A binder for this site on the sporulation protein YabP, from Lachnospiraceae, had to satisfy a chemically mixed surface: strands with backbone groups available for hydrogen bonding, hydrophobic side chains that favor burial, and nearby carboxylates that are costly to remove from water. All structures and effects described here were predicted, and none rests on a binding measurement.

Target sequence: MAEDFKKRGISHNISIENRNKIMITGVTDVLSFDEEGVIANTEMGILIIKGSDMHVGKLNVDDGSLSIEGEVFSLEYTDSDSSQRSRNSFLGRIFR

Starting nanobody (VHH): DVQLVESGGGLVQPGGSLRLSCAASGRTSSIGLTGWFRQAPGKAREFVVAIEREGSTLDAVSLEGRFTISRDNAKNTVYLQINSLRPEDTAVYYCASAPAGRLVAIGDADSWDYWGQGTLVTVSS

Residues are numbered sequentially along each chain, not by an antibody scheme. In the starting model, the binder's CDR2 and adjoining framework lay against target Phe33 and Leu59, while CDR3 ran along target Asp29 to Ser32. Each variant was built on, and compared with, the best design so far, termed the template. All substitutions were in the binder.

Ser56Tyr + Val104Lys changed a CDR2 serine that rested against target Phe33 and a CDR3 valine that grazed target Val30 and Leu31. The variant scored below the template. No reliable binding pose emerged. The tyrosine may have been too bulky, or the lysine's charge unsuited to its nonpolar neighbors.

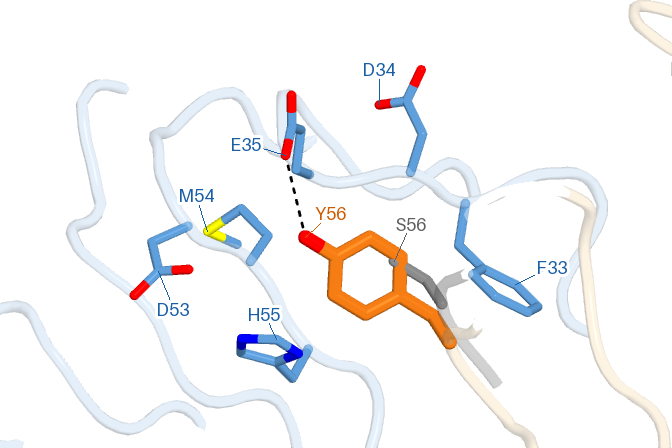
Ser56Tyr near target Phe33, Asp34 and His55, with the old side chain in gray, the new one in orange and target residues in blue. Throughout, dashed lines are the polar contacts of just the one model drawn; only those that persist from model to model count as bonds in the text.

Leu103Thr + Gly107Thr altered CDR3, where the leucine lay against target Leu31, Ser32 and Leu91 and the glycine's backbone hydrogen-bonded to target Asp29. The modelled interface improved, and this variant became the template. Thr103 only brushed the target leucines, whereas Thr107 kept the backbone bond and added side-chain hydrogen bonding and packing with Asp29. A hydroxyl suits a carboxylate, making Thr107 the more plausible contributor, although it was not tested alone.

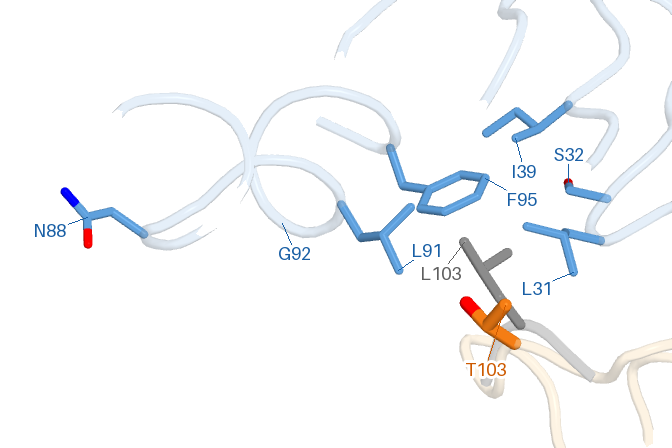
Leu103Thr beside target Leu31, Ser32 and Leu91.

Thr103Ser + Ile106Asn replaced that lightly engaged Thr103 and a CDR3 isoleucine that covered target Val30 and Phe33 while bonding through its backbone to target Asp29 and Val30. This was expected to reduce affinity greatly. The complex could not be modelled with confidence. A polar amide probably made a poor replacement for isoleucine on this hydrophobic patch.

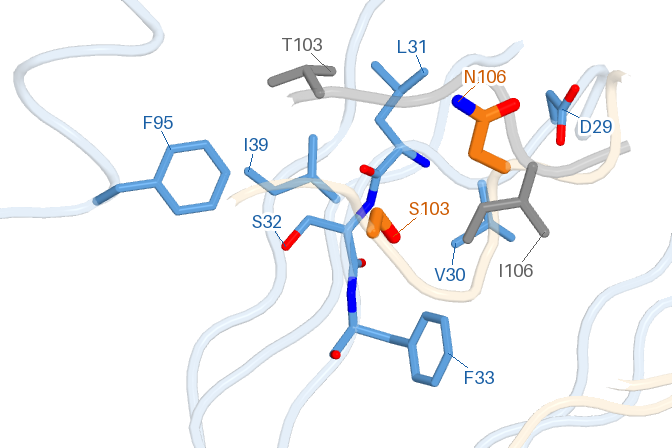
Ile106Asn and Thr103Ser, overlaid on the template's pose, near target Val30, Leu31 and Phe33.

In Thr57Asn + Leu58Ile + Val104Leu, the original CDR2 threonine paired its backbone with target Gly57, Leu58 contacted target Val30, Phe33 and Gly57, and Val104 sat at the margin of the interface. The variant scored far below the template, with no dependable pose. Moving the branch point at position 58 may have spoiled the fit, and asparagine favors extended strands less than threonine does.

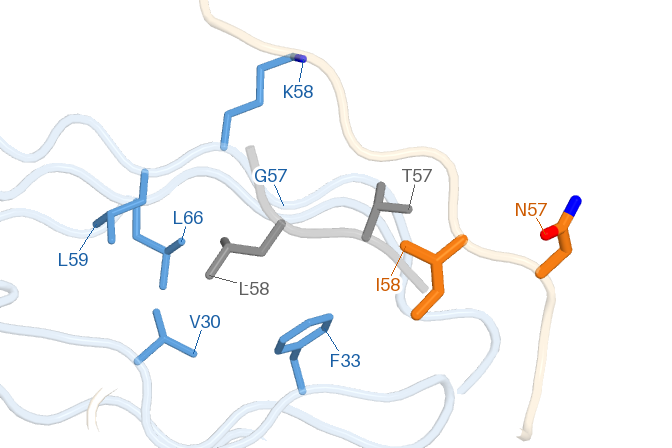
Leu58Ile and Thr57Asn, overlaid on the template's pose, near target Val30, Phe33 and Gly57.

Ile106Arg + Thr107Lys exchanged the CDR3 residues that engaged target Val30 and Phe33, and target Asp29, respectively. The modelled interface deteriorated severely, leaving no credible arrangement of the chains. Although positive charges might seem to complement Asp29, these long side chains probably could not reproduce the compact packing and hydrogen bonding they replaced.

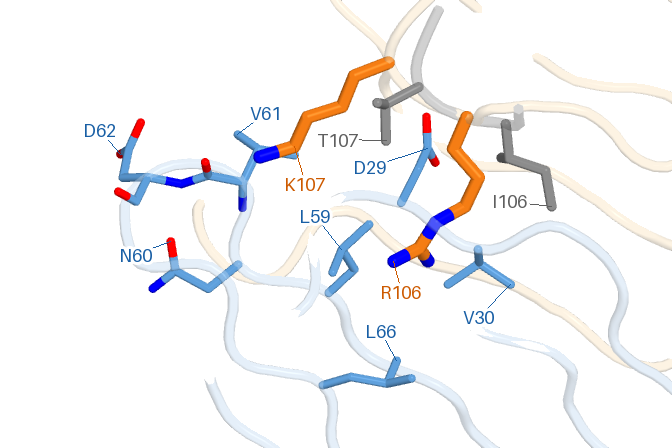
Ile106Arg and Thr107Lys, overlaid on the template's pose, near target Asp29, Val30 and Leu59.

Glu52Phe + Ala105Pro + Thr107Arg involved a CDR2 glutamate against target Phe33 and Asp34, a CDR3 alanine skimming target Asp29 to Leu31, and the threonine bonded to Asp29. A large reduction in affinity was predicted, and the binder's placement became uncertain. Crowding by phenylalanine or arginine was possible, but the three substitutions could not be separated.

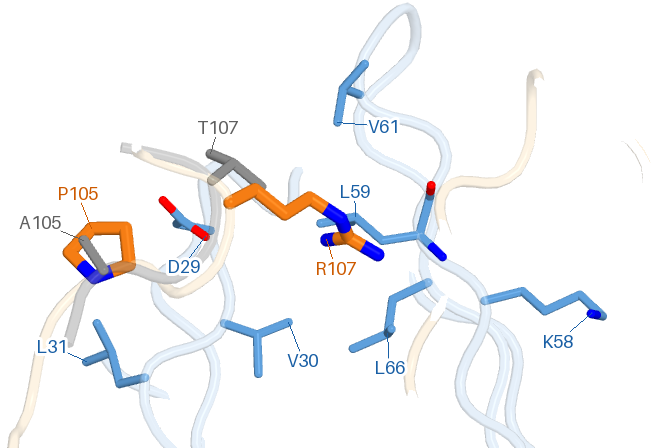
Thr107Arg and Ala105Pro, overlaid on the template's pose, near target Asp29, Val30 and Leu31.

Glu54Ser + Val104Ile + Ala105Pro changed three residues with only glancing contacts: Glu54, in CDR2, with target Glu35, and the CDR3 pair with the target strand around Leu31. The variant scored above the template and replaced it. Ser54 lay against Glu35 and hydrogen-bonded to its backbone, Ile104 paired its backbone with Leu31, and Pro105 rested on target Asp29 and Leu31. Removing a negative charge near Glu35 and stiffening CDR3 may both have helped. Proline at 105 was thus unlikely to explain the preceding result by itself.

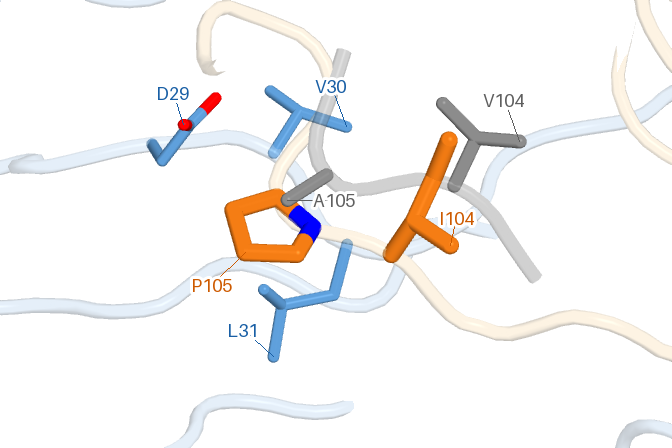
Ala105Pro and Val104Ile along target Asp29, Val30 and Leu31.

Gly55His + Ser56Asn + Ile104Val replaced a CDR2 glycine without stable target contacts, the isoleucine paired with target Leu31, and Ser56. That serine now touched target Phe33 and Asp34 and hydrogen-bonded to target His55 and the backbone of target Glu35 and Met54. The modelled interface deteriorated sharply. Binder His55 found no steady partner and Val104 kept the pairing, while Asn56 bonded to the backbone of target Met54 and Val56, losing the bonds to Glu35 and His55. The larger amide, or the loss of a flexible glycine, may have distorted the loop.

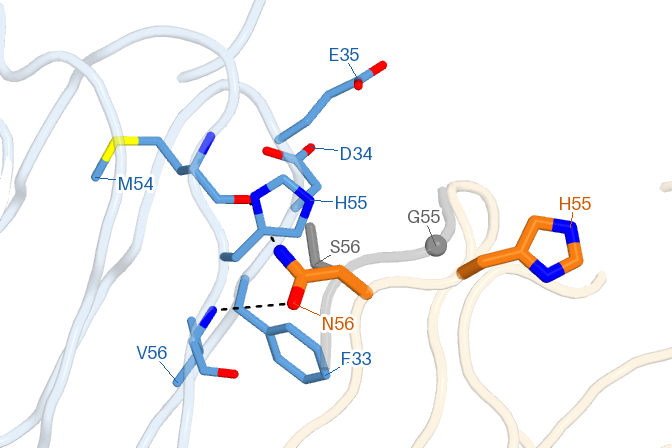
Ser56Asn and Gly55His near target Phe33, Glu35, Met54 and His55.

Thr57Ala + Leu58Met revisited the threonine paired with target Gly57 and the leucine lying on target Val30, Phe33 and Gly57. It was expected to reduce affinity. Met58 reached target Val56 and Leu59 as well as Val30 and Phe33, but Ala57 lost the backbone pairing, and binder Ser56 lost its bond to target Met54. The new hydrophobic contacts apparently did not compensate for a loosened strand.

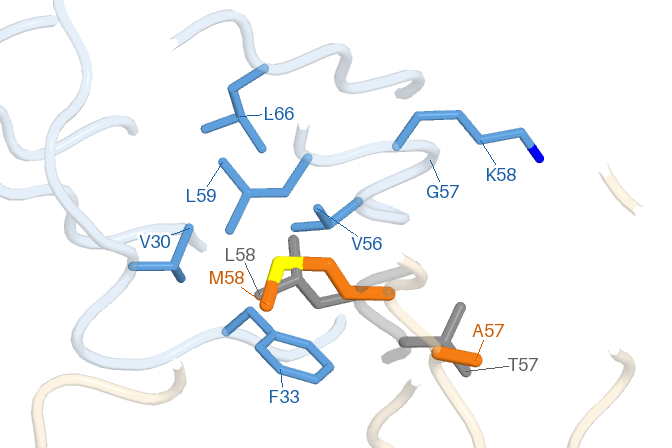
Leu58Met and Thr57Ala near target Val30, Phe33, Gly57 and Leu59.

Leu33Arg + Ser56Ala removed a CDR1 leucine touching target Phe33 and the hydroxyl of the extensively hydrogen-bonded Ser56. This variant scored below the template. Arg33 bonded to the backbone of target Leu31 instead of contacting Phe33. Ala56 still fitted against target Phe33, Asp34 and His55 but formed no hydrogen bonds, suggesting that small size alone was insufficient there.

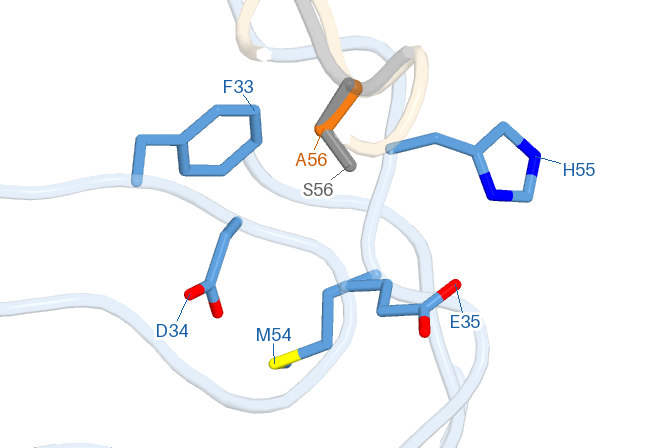
Ser56Ala near target Phe33, Asp34 and His55.

Ser54Phe + Leu58Phe placed aromatic rings where the serine had bonded to target Glu35 and the leucine had met target Val30, Phe33 and Gly57. Affinity was predicted to fall substantially. Phe54 merely grazed target Asp34, and Phe58 lay against target Val30, Phe33, Val56 and Leu59 but no longer Gly57. The lost polar contact, or excess bulk at 58, could have been responsible.

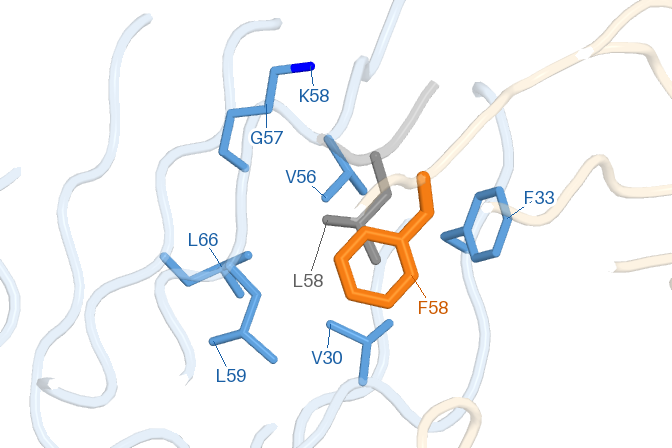
Leu58Phe among target Val30, Phe33, Val56 and Leu59.

Leu33Thr + Asp59Ser + Pro105Leu altered the leucine on target Phe33, a CDR2 aspartate whose backbone paired with target Gly57 and Leu59, and the proline on target Asp29 and Leu31. The variant scored about level with the template, which was retained. Thr33 lost contact, but Ser59 and Leu105 preserved their predecessors' interactions. Binder Ile104 lost its pairing with Leu31, while binder Thr57 gained one with target His55. These positions appeared tolerant, though gains and losses may have cancelled.

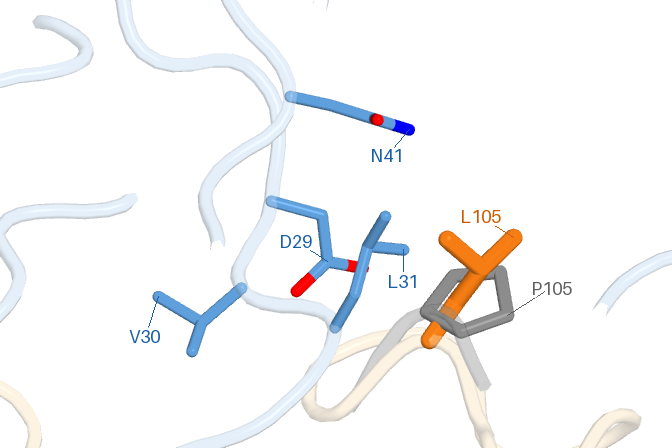
Pro105Leu beside target Asp29 and Leu31.

Glu52Pro + Ser54Asp changed the glutamate that touched target Phe33 and lay close to the like charge of target Asp34, together with the serine bonded to target Glu35. The modelled interface deteriorated markedly. Pro52 kept only Phe33, Asp54 made no lasting contact, and binder Ser56 lost several interactions. The acidic target loop probably repelled the new carboxylate, and proline may have bent CDR2 unfavorably.

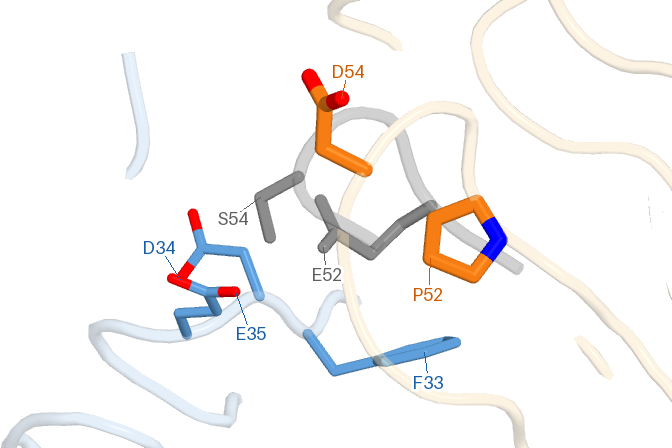
Glu52Pro and Ser54Asp near target Phe33, Asp34 and Glu35.

Leu33Val + Thr107His replaced the leucine on target Phe33 and the threonine that bonded to target Asp29 and now also touched target Val61. The variant scored far below the template and yielded no trustworthy pose. Because the similarly sized threonine had been tolerated at 33, the histidine ring was the likelier cause, consistent with the earlier variants carrying large residues at 107.

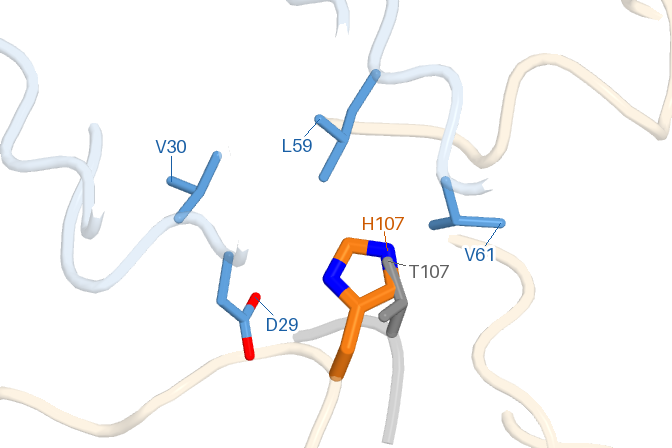
Thr107His near target Asp29, Leu59 and Val61.

Leu33Thr + Ser56Glu + Asp59Asn altered the contact with target Phe33, the serine bonded to target Glu35, Met54 and His55, and the aspartate paired with target Gly57 and Leu59. This was expected to reduce affinity considerably. Thr33 again lost contact, and Asn59 paired only with Leu59. Glu56 kept a bond to His55 but lost those to the target backbone and brought its charge close to Glu35, so repulsion probably contributed.

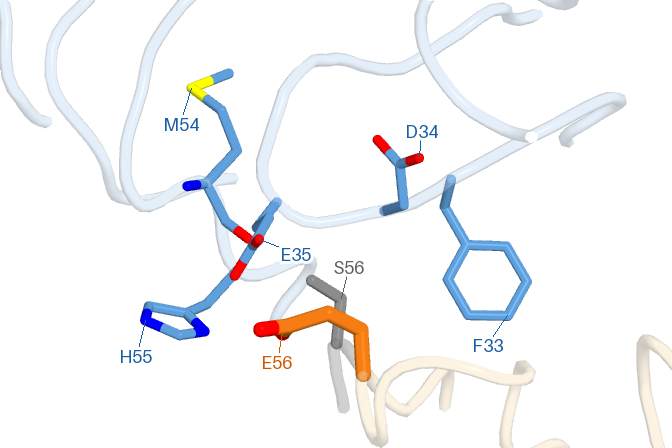
Ser56Glu near target Asp34, Glu35 and His55.

Glu52Ser + Pro99Leu exchanged the glutamate beside target Phe33 and Asp34 and a CDR3 proline with no stable target contact. The pair was expected to enhance affinity and was carried forward. Ser52 kept the packing and hydrogen-bonded to Asp34, as binder Ser54 now did too, while binder Thr103 settled against target Leu91. Replacing a repelling carboxylate with a hydroxyl was the simplest explanation. Leu99 made no steady contact, although an indirect effect on CDR3 remained possible.

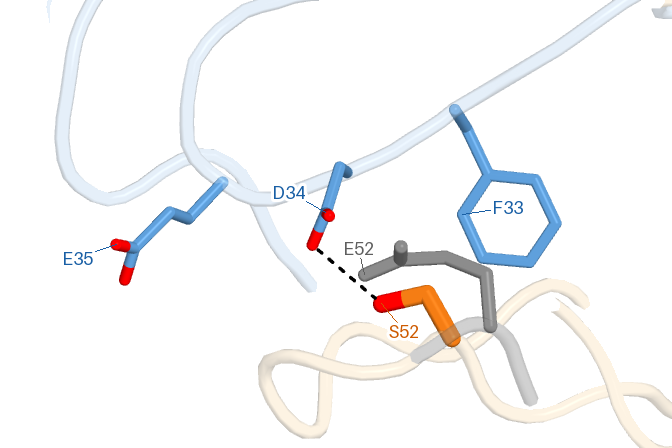
Glu52Ser beside target Phe33, Asp34 and Glu35.

Ser54Asn + Pro105Ser replaced the serine now bonded to both target Asp34 and Glu35 and the proline resting on target Asp29. The variant scored far below the template, and no convincing pose was found. Asparagine may have been too large for the serine's hydrogen-bond geometry, or Ser105 may have lacked the nonpolar surface shared by proline and leucine.

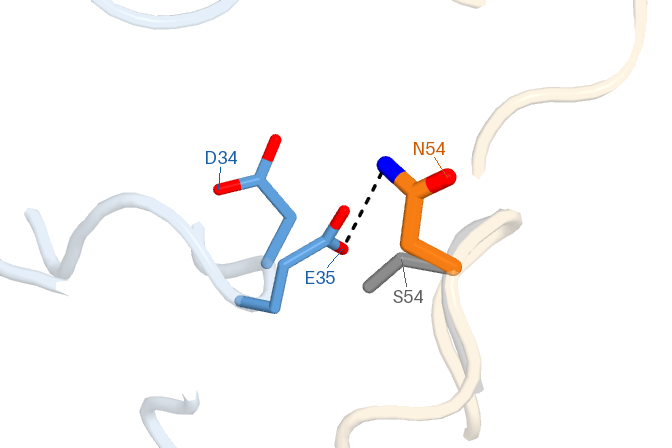
Ser54Asn near target Asp34 and Glu35.

Thr103Leu + Asp110Gly changed the threonine against target Leu31 and Leu91 and a CDR3 aspartate without a steady target partner. Predicted affinity was essentially unchanged, and the template stood. Leu103 contacted target Ile39 and Leu91 and bonded through its backbone to target Gln84, while Gly110 remained unengaged. Position 103 apparently accepted either residue, supporting the inference that Thr107 drove the earlier gain.

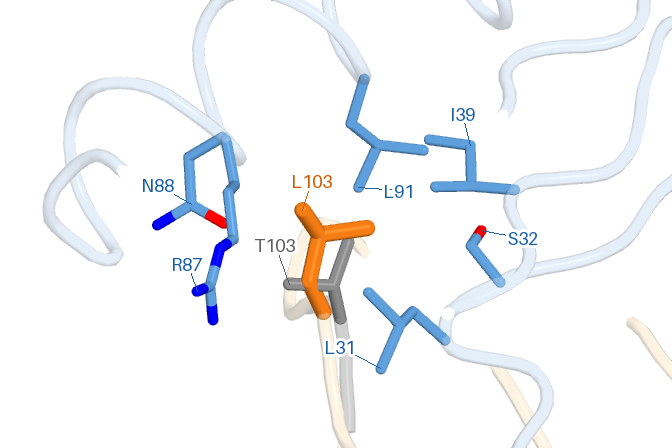
Thr103Leu near target Leu31, Ile39 and Leu91.

The best design overall carried Glu52Ser + Glu54Ser + Pro99Leu + Leu103Thr + Val104Ile + Ala105Pro + Gly107Thr. It scored far above the starting nanobody, and its interface was modelled with confidence.

Final sequence: DVQLVESGGGLVQPGGSLRLSCAASGRTSSIGLTGWFRQAPGKAREFVVAISRSGSTLDAVSLEGRFTISRDNAKNTVYLQINSLRPEDTAVYYCASALAGRTIPITDADSWDYWGQGTLVTVSS

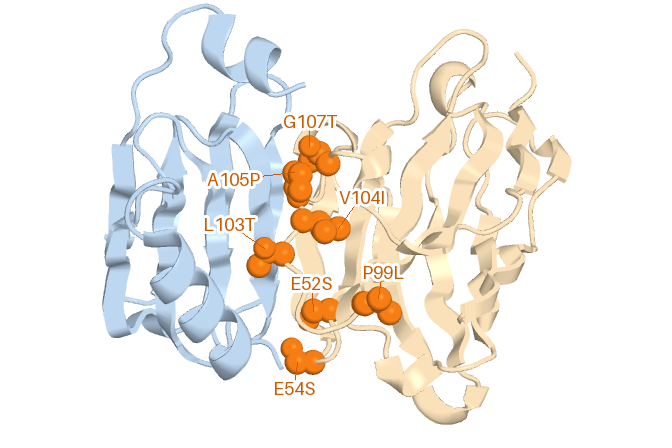
The final complex, with the target in pale blue, the binder in pale orange and side chains differing from the start as orange spheres.

The predictions favored a binder that paired its backbone with two target strands, through positions 57, 59 and 61 along target Gly57 to Leu59, and through 104 and 106 along target Val30 and Leu31. Between these, binder Leu58 and Ile106 supplied aliphatic cover for target Val30 and Phe33. The target's carboxylates were best met by small, neutral hydroxyl residues: serines at binder positions 52, 54 and 56 around target Asp34 and Glu35, and threonine at 107 against target Asp29. Positions 33 and 103 allowed some latitude, as did the side chain at 59, and 105 accepted proline or leucine. Since substitutions were always combined, individual preferences remained inferences. The patterns the predictions disfavored were acidic or larger residues in the CDR2 serine cluster, reshaping of the Thr57–Leu58 segment, polar or charged residues at 106, and bulky side chains at 107, even positively charged ones.